The target is an ankyrin repeat protein from Actinomycetes, and the binder is a nanobody, with residues numbered sequentially along each chain.

Target sequence: MESPLSPDDLAQLIEQAAETGDLALLRRLADAGSTDALDQLVESATEQENYDELRRLAAAGNQDAADILAELDADT
Starting binder sequence: EVQLVESGGGLVQAGGSLRLSCAASGSSEHVMEIGWYRQAPGKQRVVVASIINGVREWYSNSVKGRFTISRDNAKNTVYLQMNSLKPEDTAVYYCWLLPDYLWMYWGQGTQVTVSS

Computed backbone of the complex, before any changes:
Amino acid sequence: MESPLSPDDLAQLIEQAAETGDLALLRRLADAGSTDALDQLVESATEQENYDELRRLAAAGNQDAADILAELDADT
Amino acid sequence: EVQLVESGGGLVQAGGSLRLSCAASGSSEHVMEIGWYRQAPGKQRVVVASIINGVREWYSNSVKGRFTISRDNAKNTVYLQMNSLKPEDTAVYYCWLLPDYLWMYWGQGTQVTVSS
């Protein structure tokens, strides 16, 4: 059997990744088209202080990641 | 075309063990996650265990320490070893597969019944 990934299933996967801090899973879900996973990826990368991930997201055009990095530079 | 076939369900007493198998065929080039979900009558389906990115195991809190997911790449088969079974584990268990696009595949399910 097959179907598009349901909103409930996607939410469970995102929650799973947030619980484990799994940026790789969030990145793959975001690359597959999930804007919710992209938002969580930015949040989790920030919590982990994973600046490499934030820089990658900003370079790809994510404004939230760019704003976070700009605020960090102003503080240092 | 992806096809999944579950087996290994049955009736077992509380404290017992079962091993579920999921034979996968027609797999796509990149599998993001493969695992097991369960659905009890009248309840929402929930993911209980998965293998993420081919290497990372994840378990829900309700099954941590009791269930173990594993795979045999040569047989293209995923297993769920269920130990210390409880009546609340009673459900239909489905194997599921998520490729690198937002599309879900699952099998017909196998019934697991745990009696007190």
């Amino acid at each position: 059997m097959e179907s598009p990934l349901s909103p409930d299933d996607l939410a469970q996967l995102i929650e799973q990744a947030a619980e484990t801090g799994d940026l790789a899973l969030l990145r793959r879900l975001a690359d597959a088209g999930s804007t919710d996973a992209l938002d969580q990826l930015v949040e989790s990368a920030t919590e982990q202080e994973n600046y490499d991930e934030l820089r990658r997201l900003a370079a790809a055009g994510n404004q939230d990641a760019a704003d976070i990095l700009a605020e960090l530079d102003a503080d240092t | 075309e992806v096809q999944l076939v579950e087996s290994g369900g049955g009736l077992v007493q509380a404290g017992g063990s079962l091993r579920l198998s999921c034979a996968a065929s027609g797999s796509s080039e990149h599998v993001m996650e493969i695992g097991w979900y369960r659905q009890a009558p009248g309840k929402q389906r929930v993911v209980v265990a998965s293998i993420i990115n081919g290497v990372r195991e994840w378990y829900s809190n309700s099954v941590k320490g009791r269930f173990t997911i594993s795979r045999d790449n040569a047989k293209n088969t995923v297993y769920l070893q269920m130990n210390s079974l409880k009546p609340e584990d009673t459900a239909v268990y489905y194997c599921w597969l998520l490729p690198d696009y937002l599309w879900m595949y699952w099998g017909q399910g196998t019934q697991v019944t745990v009696s007190s």

Every structure, contact and ranking described here was computed by a model, and none of it was measured in a laboratory.

The first round paired Met104→Tyr + Tyr105→Phe, neighbors in the binder's CDR3 loop. In the parent sequence, Met104 paired backbone to backbone with the target's Ser3 and lay against Leu5 and Asp9, while Tyr105 rested on Glu2. The binder bearing Met104→Tyr + Tyr105→Phe was predicted to underperform the parent sequence, which stayed in place. Neither new residue was placed with confidence. Tyrosine is bulkier than methionine, so it may have fitted poorly beside Leu5, though the pair was never separated.

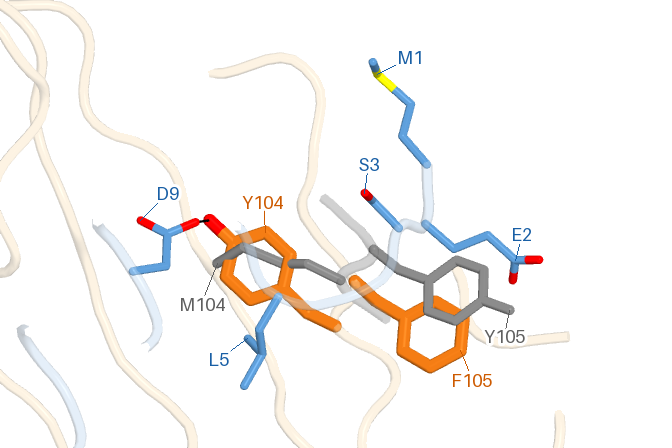
Met104→Tyr + Tyr105→Phe, with the old side chains in gray, the new ones in orange and the target's Met1, Glu2, Ser3, Leu5 and Asp9 in blue. Dashes in these pictures mark polar contacts in a single prediction; only those that persist from model to model count as bonds in the text.

The next round stayed in CDR3 with Asp100→Asn + Leu102→Ile. Asp100 only grazed the target's Ala32. Leu102 did more, sharing a backbone hydrogen bond with Leu5 and nestling against Leu5, Ala32, Gly33 and Ser34. In the computed ranking, the substitution set Asp100→Asn + Leu102→Ile fell below the parent sequence, which was kept. The model gave no reliable position for either replacement. Isoleucine is as oily as leucine but branches closer to the backbone, which may have suited this spot less well; the contacts don't settle it.

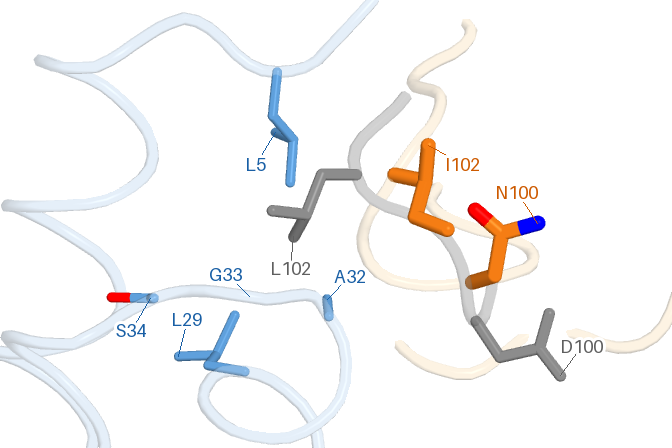
Asp100→Asn + Leu102→Ile, drawn with the target's Leu5, Leu29, Ala32, Gly33 and Ser34.

Attention then moved to Glu33→Lys + Ser50→Leu, in CDR1 and CDR2. Both original residues formed hydrogen bonds with the target's Gln16. Given Glu33→Lys + Ser50→Leu, the variant was expected to fall short of the parent sequence in binding the target, so neither replacement was kept. No dependable contacts could be read for Lys33 or Leu50. One likely factor is that leucine's side chain cannot hydrogen bond, leaving Gln16 without that partner.

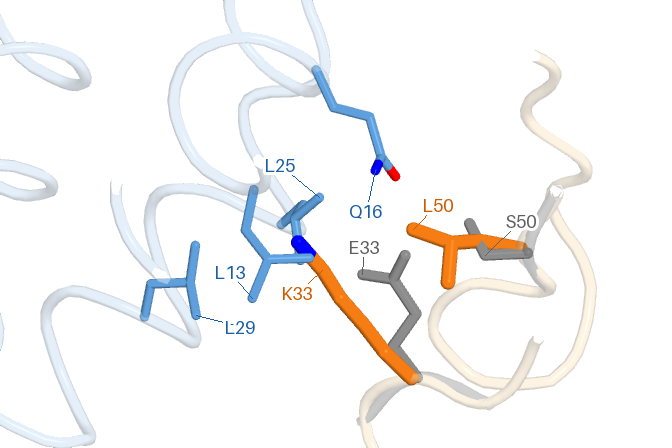
Glu33→Lys + Ser50→Leu, laid onto the earlier design's pose, near the target's Leu13, Gln16, Leu25 and Leu29.

Leu102→Glu came alone in the following round, at the CDR3 position that shared a backbone hydrogen bond with the target's Leu5 and was packed among Leu5, Ala32, Gly33 and Ser34. Against the target, the Leu102→Glu variant was predicted to perform worse than the parent sequence, which carried on unchanged. Glu102 had no trustworthy placement. The probable reason is charge: glutamate is costly to bury against an oily residue such as Leu5.

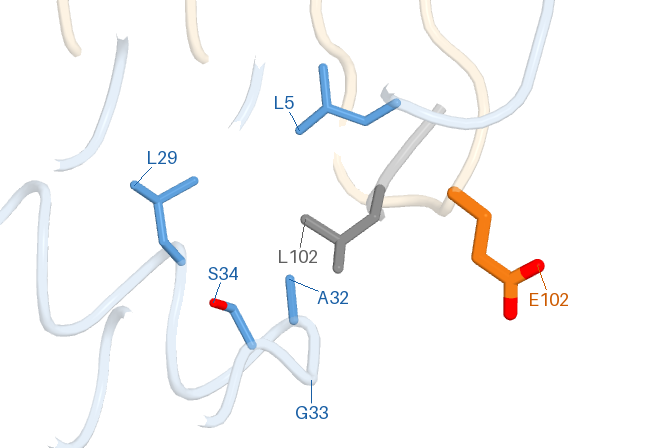
Leu102→Glu, laid onto the earlier design's pose, with the target's Leu5, Leu29, Ala32, Gly33 and Ser34.

CDR1 was next, with Met32→Thr + Glu33→Phe. Met32 sat against the target's Arg28 and Leu29, and Glu33 hydrogen bonded to Gln16. In the predictions, Met32→Thr + Glu33→Phe seemed to diminish affinity, and the parent sequence stood. The new residues' positions were too uncertain to interpret. Threonine offers less oily surface than methionine, and phenylalanine cannot replace a side-chain hydrogen bond, so either change could have contributed.

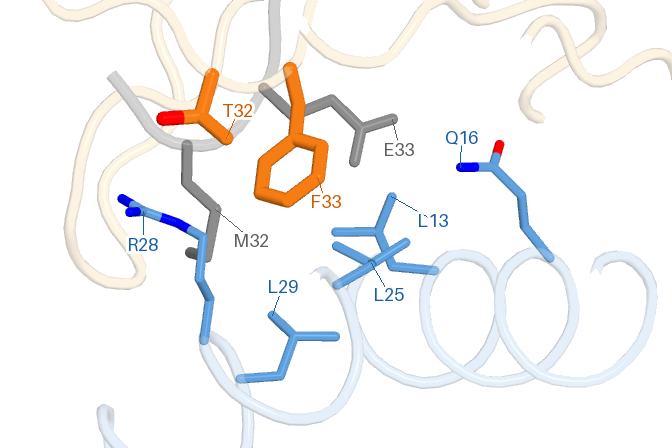
Met32→Thr + Glu33→Phe, facing the target's Leu13, Gln16, Leu25, Arg28 and Leu29.

The round after that combined Leu102→Ile + Tyr105→Asp. Leu102 held its place by Leu5, Ala32, Gly33 and Ser34, with its backbone bonded to that of Leu5, and Tyr105 lay on the target's Glu2. The complex between the target and the Leu102→Ile + Tyr105→Asp variant was modelled as binding less tightly than the parent sequence, so both were dropped. Contacts at the two positions could not be assigned. Aspartate would have brought a negative charge toward the negative Glu2, a plausible source of repulsion.

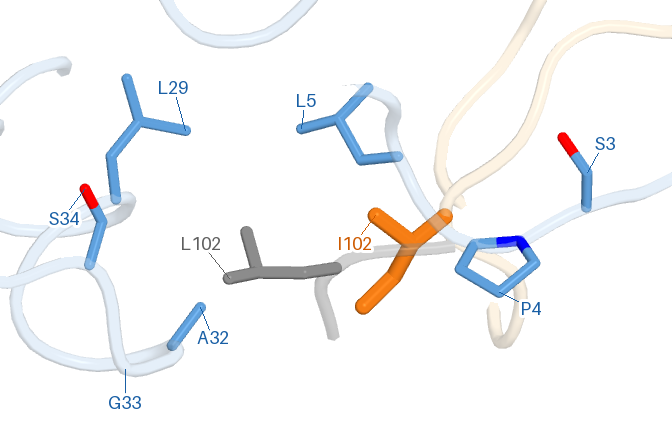
The Leu102→Ile part of the pair, laid onto the earlier design's pose, with the target's Ser3, Pro4, Leu5, Leu29, Ala32, Gly33 and Ser34.

Glu33→Asp was a smaller step, trimming one carbon from the CDR1 side chain that hydrogen bonded to the target's Gln16. The binder bearing Glu33→Asp was predicted to underperform the parent sequence, which remained the reference. Asp33 was not confidently positioned. Aspartate keeps the negative charge but has a shorter reach, so the charge may have remained without its bond to Gln16.

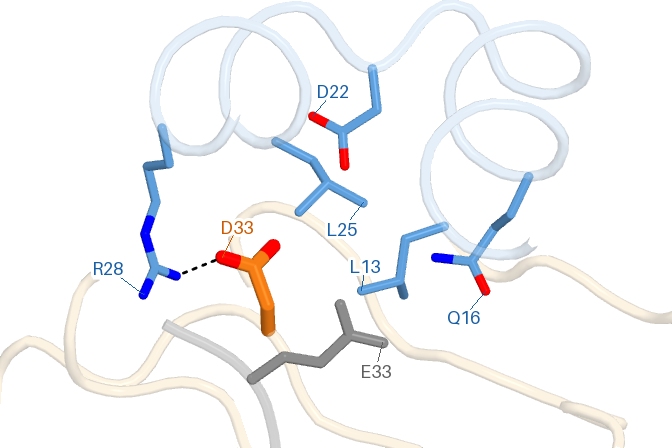
Glu33→Asp, shown with the target's Leu13, Gln16, Asp22, Leu25 and Arg28.

Two CDR3 positions changed in Trp96→Tyr + Asp100→Glu. Trp96 packed on the target's Leu13, and Asp100 only brushed Ala32. In the computed ranking, the substitution set Trp96→Tyr + Asp100→Glu outperformed the parent sequence, and both replacements entered the new parent. Tyr96 came only marginally near Gln16, whereas Glu100 lay against Arg28 and its backbone hydrogen bonded to that residue. Glutamate's charge is opposite to arginine's, which may have helped, although the two replacements were not tested apart.

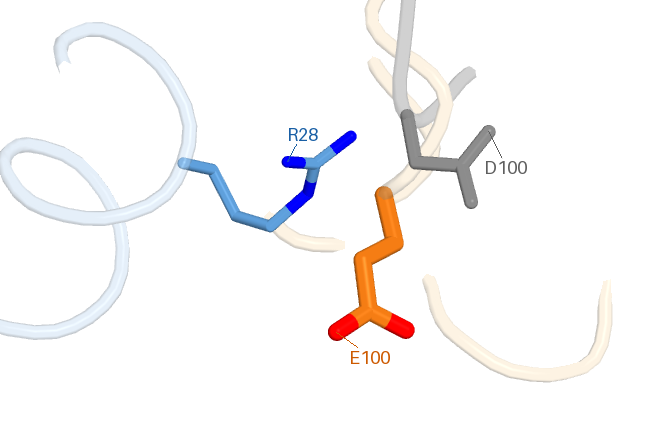
The Asp100→Glu part of the pair, beside the target's Arg28.

On that background came Trp58→Tyr in CDR2. Trp58 lay on the target's Gln16 and Thr20 and hydrogen bonded to Glu19. Given Trp58→Tyr, the variant was expected to surpass the parent sequence in binding the target, so Tyr58 was carried forward. Tyr58 rested on Gln16, Glu19 and Thr20, without the hydrogen bond to Glu19. Elsewhere, Glu33 regained its hydrogen bond to Gln16 and Ile52 its contact with Leu25. Tyrosine keeps an aromatic ring in less space, which may have let these neighbors settle.

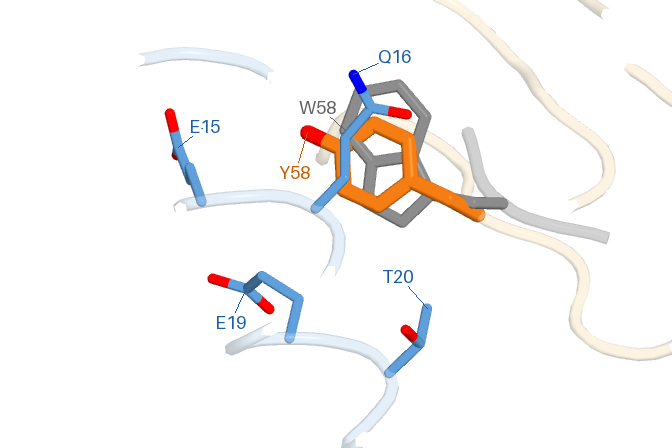
Trp58→Tyr, with the target's Glu15, Gln16, Glu19 and Thr20.

The following round joined Ile52→Phe + Met104→Glu. Ile52, in CDR2, touched the target's Gln16, Thr20, Asp22 and Leu25; Met104 paired its backbone with Ser3 and packed on Leu5 and Asp9. Against the target, the Ile52→Phe + Met104→Glu variant was predicted to perform far worse than the parent sequence, which was retained. Neither residue could be placed reliably. Glutamate near the like-charged Asp9 is a reasonable suspect, but the pair alone could not assign blame.

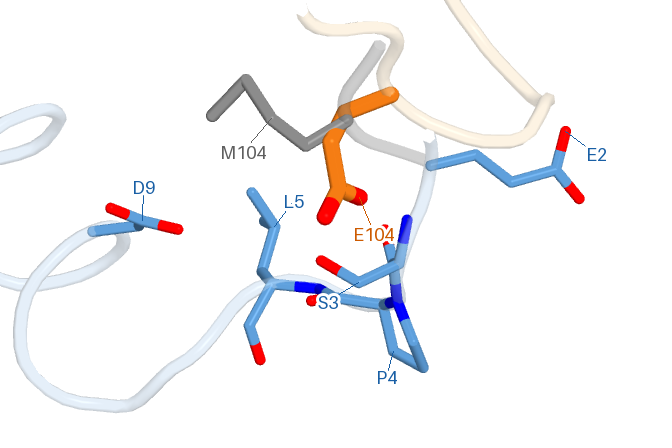
The Met104→Glu part of the pair, laid onto the earlier design's pose, with the target's Glu2, Ser3, Pro4, Leu5 and Asp9.

Met104→Glu was then tried by itself, against the same Ser3, Leu5 and Asp9 surroundings. In the predictions, Met104→Glu seemed to diminish affinity severely, and it was not kept. Glu104 again lacked a clear position. This isolated the replacement as damaging on its own, consistent with charge repulsion from Asp9, while leaving the effect of Ile52→Phe unknown.

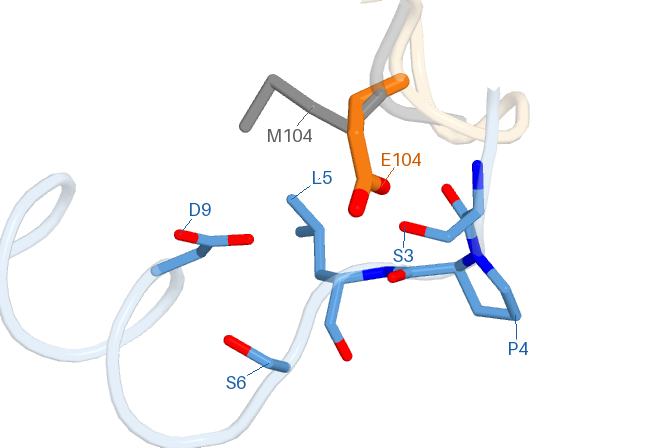
Met104→Glu alone, laid onto the earlier design's pose, with the target's Ser3, Pro4, Leu5, Ser6 and Asp9.

Glu33→Lys returned in company with a new partner, as Glu33→Lys + Tyr105→Leu. Glu33 hydrogen bonded to the target's Gln16, and Tyr105 lay on Glu2. The complex between the target and the Glu33→Lys + Tyr105→Leu variant was modelled as binding far less tightly than the parent sequence, which held its place. The interface at both positions was left unresolved. Leucine lacks tyrosine's aromatic ring and hydroxyl, a possible loss beside Glu2, but the shares of the two changes are unclear.

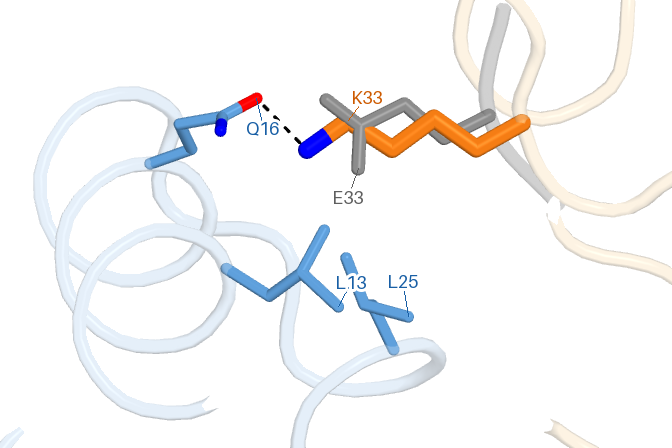
The Glu33→Lys part of the pair, with the target's Leu13, Gln16 and Leu25.

Next came Glu33→Ser + Tyr96→Leu. Glu33 hydrogen bonded to the target's Gln16, while Tyr96 was only loosely near that same residue. The binder bearing Glu33→Ser + Tyr96→Leu was predicted to outperform the parent sequence, and both replacements were carried forward. Ser33 made only slight contact with Leu13 and Gln16, and Leu96 had no lasting contact with the target. The binder's Tyr37 now hydrogen bonded to Gln16, and Asn53 packed on Asp22. Serine removes a negative charge from a largely acidic neighborhood, which may have helped, though the pair was not split.

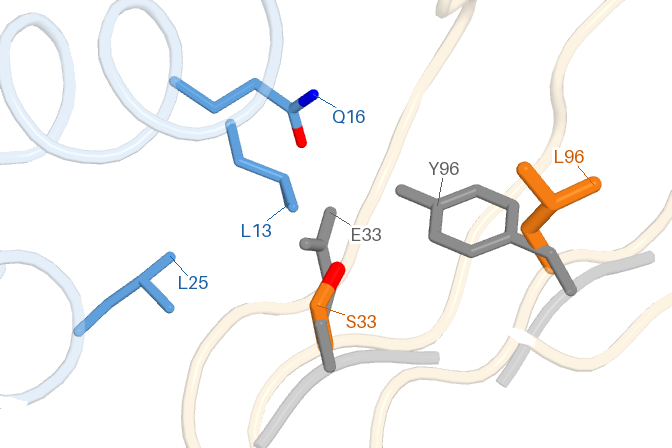
Glu33→Ser + Tyr96→Leu, near the target's Leu13, Gln16 and Leu25.

Ser33→Glu + Arg56→Pro followed, putting the original glutamate back in CDR1 and altering CDR2. Ser33 did little at the interface. Arg56 formed a salt bridge with the target's Asp22, its side chain hydrogen bonded to the backbone of Thr20, and it packed on both. In the computed ranking, the substitution set Ser33→Glu + Arg56→Pro fell far below the parent sequence, so Ser33 and Arg56 stayed. No firm placement emerged for the replacements. Proline has no charge with which to answer Asp22, a likely part of the loss.

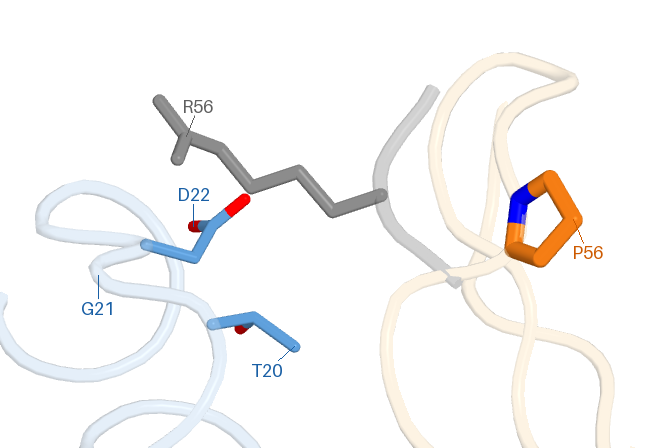
The Arg56→Pro part of the pair, laid onto the earlier design's pose, with the target's Thr20, Gly21 and Asp22.

Asn53→Ser + Arg56→Gly changed the same CDR2 region. Asn53 hydrogen bonded to and packed on the target's Asp22, alongside Arg56 with its salt bridge to Asp22 and its hold on Thr20. Given Asn53→Ser + Arg56→Gly, the variant was expected to fall far short of the parent sequence in binding the target, and it was set aside. The new contacts were indeterminate. Glycine has no side chain to supply arginine's positive charge, which probably mattered, but the part played by Asn53→Ser is unknown.

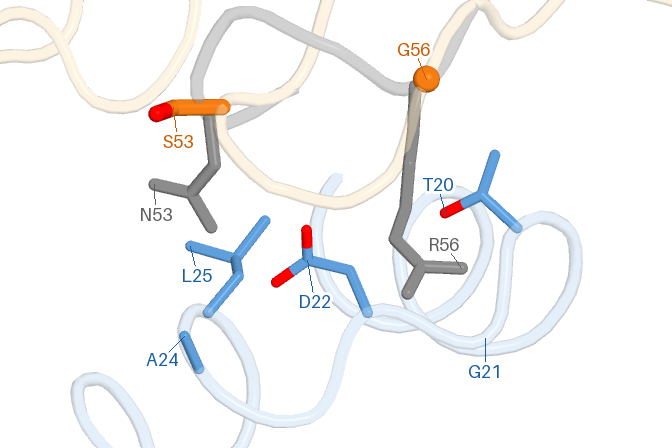
Asn53→Ser + Arg56→Gly, laid onto the earlier design's pose, with the target's Thr20, Gly21, Asp22, Ala24 and Leu25.

CDR3 was revisited with Leu102→Glu + Met104→Gly. Leu102 by now packed on the target's Leu5, Arg28 and Leu29, and Met104 kept its backbone pairing with Ser3 and its contacts with Leu5 and Asp9. Against the target, the Leu102→Glu + Met104→Gly variant was predicted to perform far worse than the parent sequence, which was unchanged. Glu102 kept only a backbone hydrogen bond to Arg28, and Gly104 just skimmed Leu5. Nearby, Leu98 lost its packing on Leu5 and Leu13. The pair removed two oily side chains, which probably weakened the grip around Leu5.

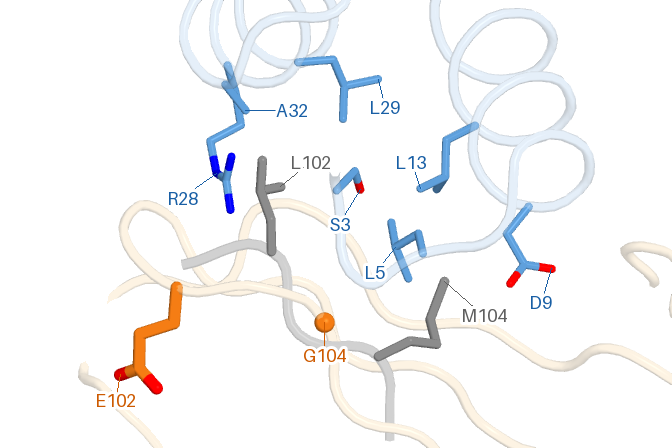
Leu102→Glu + Met104→Gly, with the target's Ser3, Leu5, Asp9, Leu13, Arg28, Leu29 and Ala32.

Met32→Asp + Ile52→His then altered CDR1 and CDR2 together. Met32 packed on the target's Leu25 and Arg28, and Ile52 on Gln16, Asp22 and Leu25. In the predictions, Met32→Asp + Ile52→His seemed to diminish affinity greatly, and neither was adopted. The model could not fix either residue's contacts. Both replacements are more polar than the originals, so a weaker oily contact with Leu25 is a plausible reason.

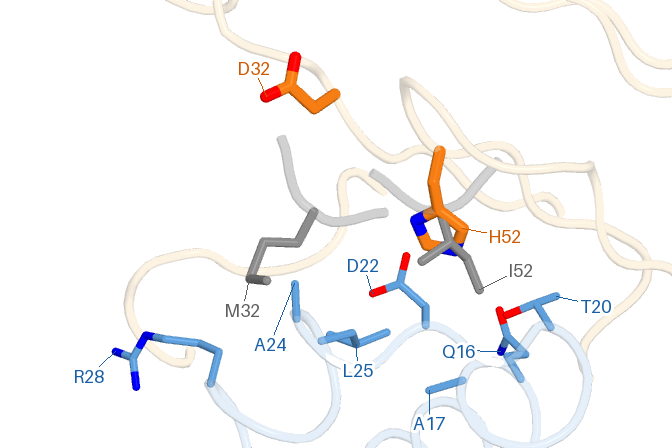
Met32→Asp + Ile52→His, laid onto the earlier design's pose, with the target's Gln16, Ala17, Thr20, Asp22, Ala24, Leu25 and Arg28.

The overall best was therefore the parent sequence left standing, with Glu33→Ser, Trp58→Tyr, Trp96→Leu and Asp100→Glu relative to the start. It was predicted to be far better than the starting binder.

Final binder sequence: EVQLVESGGGLVQAGGSLRLSCAASGSSEHVMSIGWYRQAPGKQRVVVASIINGVREYYSNSVKGRFTISRDNAKNTVYLQMNSLKPEDTAVYYCLLLPEYLWMYWGQGTQVTVSS

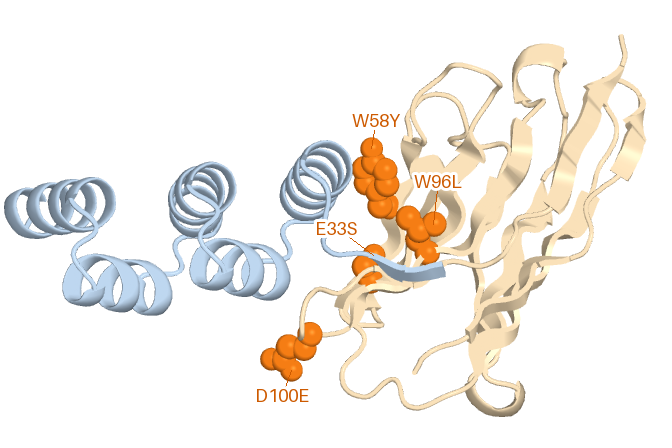
The whole final complex, with the target in pale blue, the binder in pale orange and the side chains that differ from the start as orange spheres.

For this target, the predictions favor an oily CDR3 contact around the target's Leu5. Met104 is the best-supported position: glutamate was harmful there by itself, and tyrosine and glycine also lost, though in pairs. Leu102 likewise favors leucine, since glutamate lost alone and isoleucine lost in both of its pairings. Tyr105, beside Glu2, is best left as tyrosine, with the caution that every change there had a partner.

On the CDR2 side, the predictions favor a positive Arg56 facing Asp22, and a compact aromatic Tyr58 over Gln16, Glu19 and Thr20. Only the tyrosine at 58 was tested alone. Met32 and Ile52 appear to serve best as oily contacts near Leu25, while Ser50 and Asn53 appear useful as polar partners for Gln16 and Asp22; all four rest on paired changes.

At position 33, serine is favored in the final setting, but its gain came together with Leu96, so neither can claim it. Aspartate alone was unfavorable there. Glu100, beside Arg28, is also worth keeping, though it arrived with a change at 96. Above all, the predictions advise against placing negative charge at 102 or 104, and against giving up the positive charge at 56.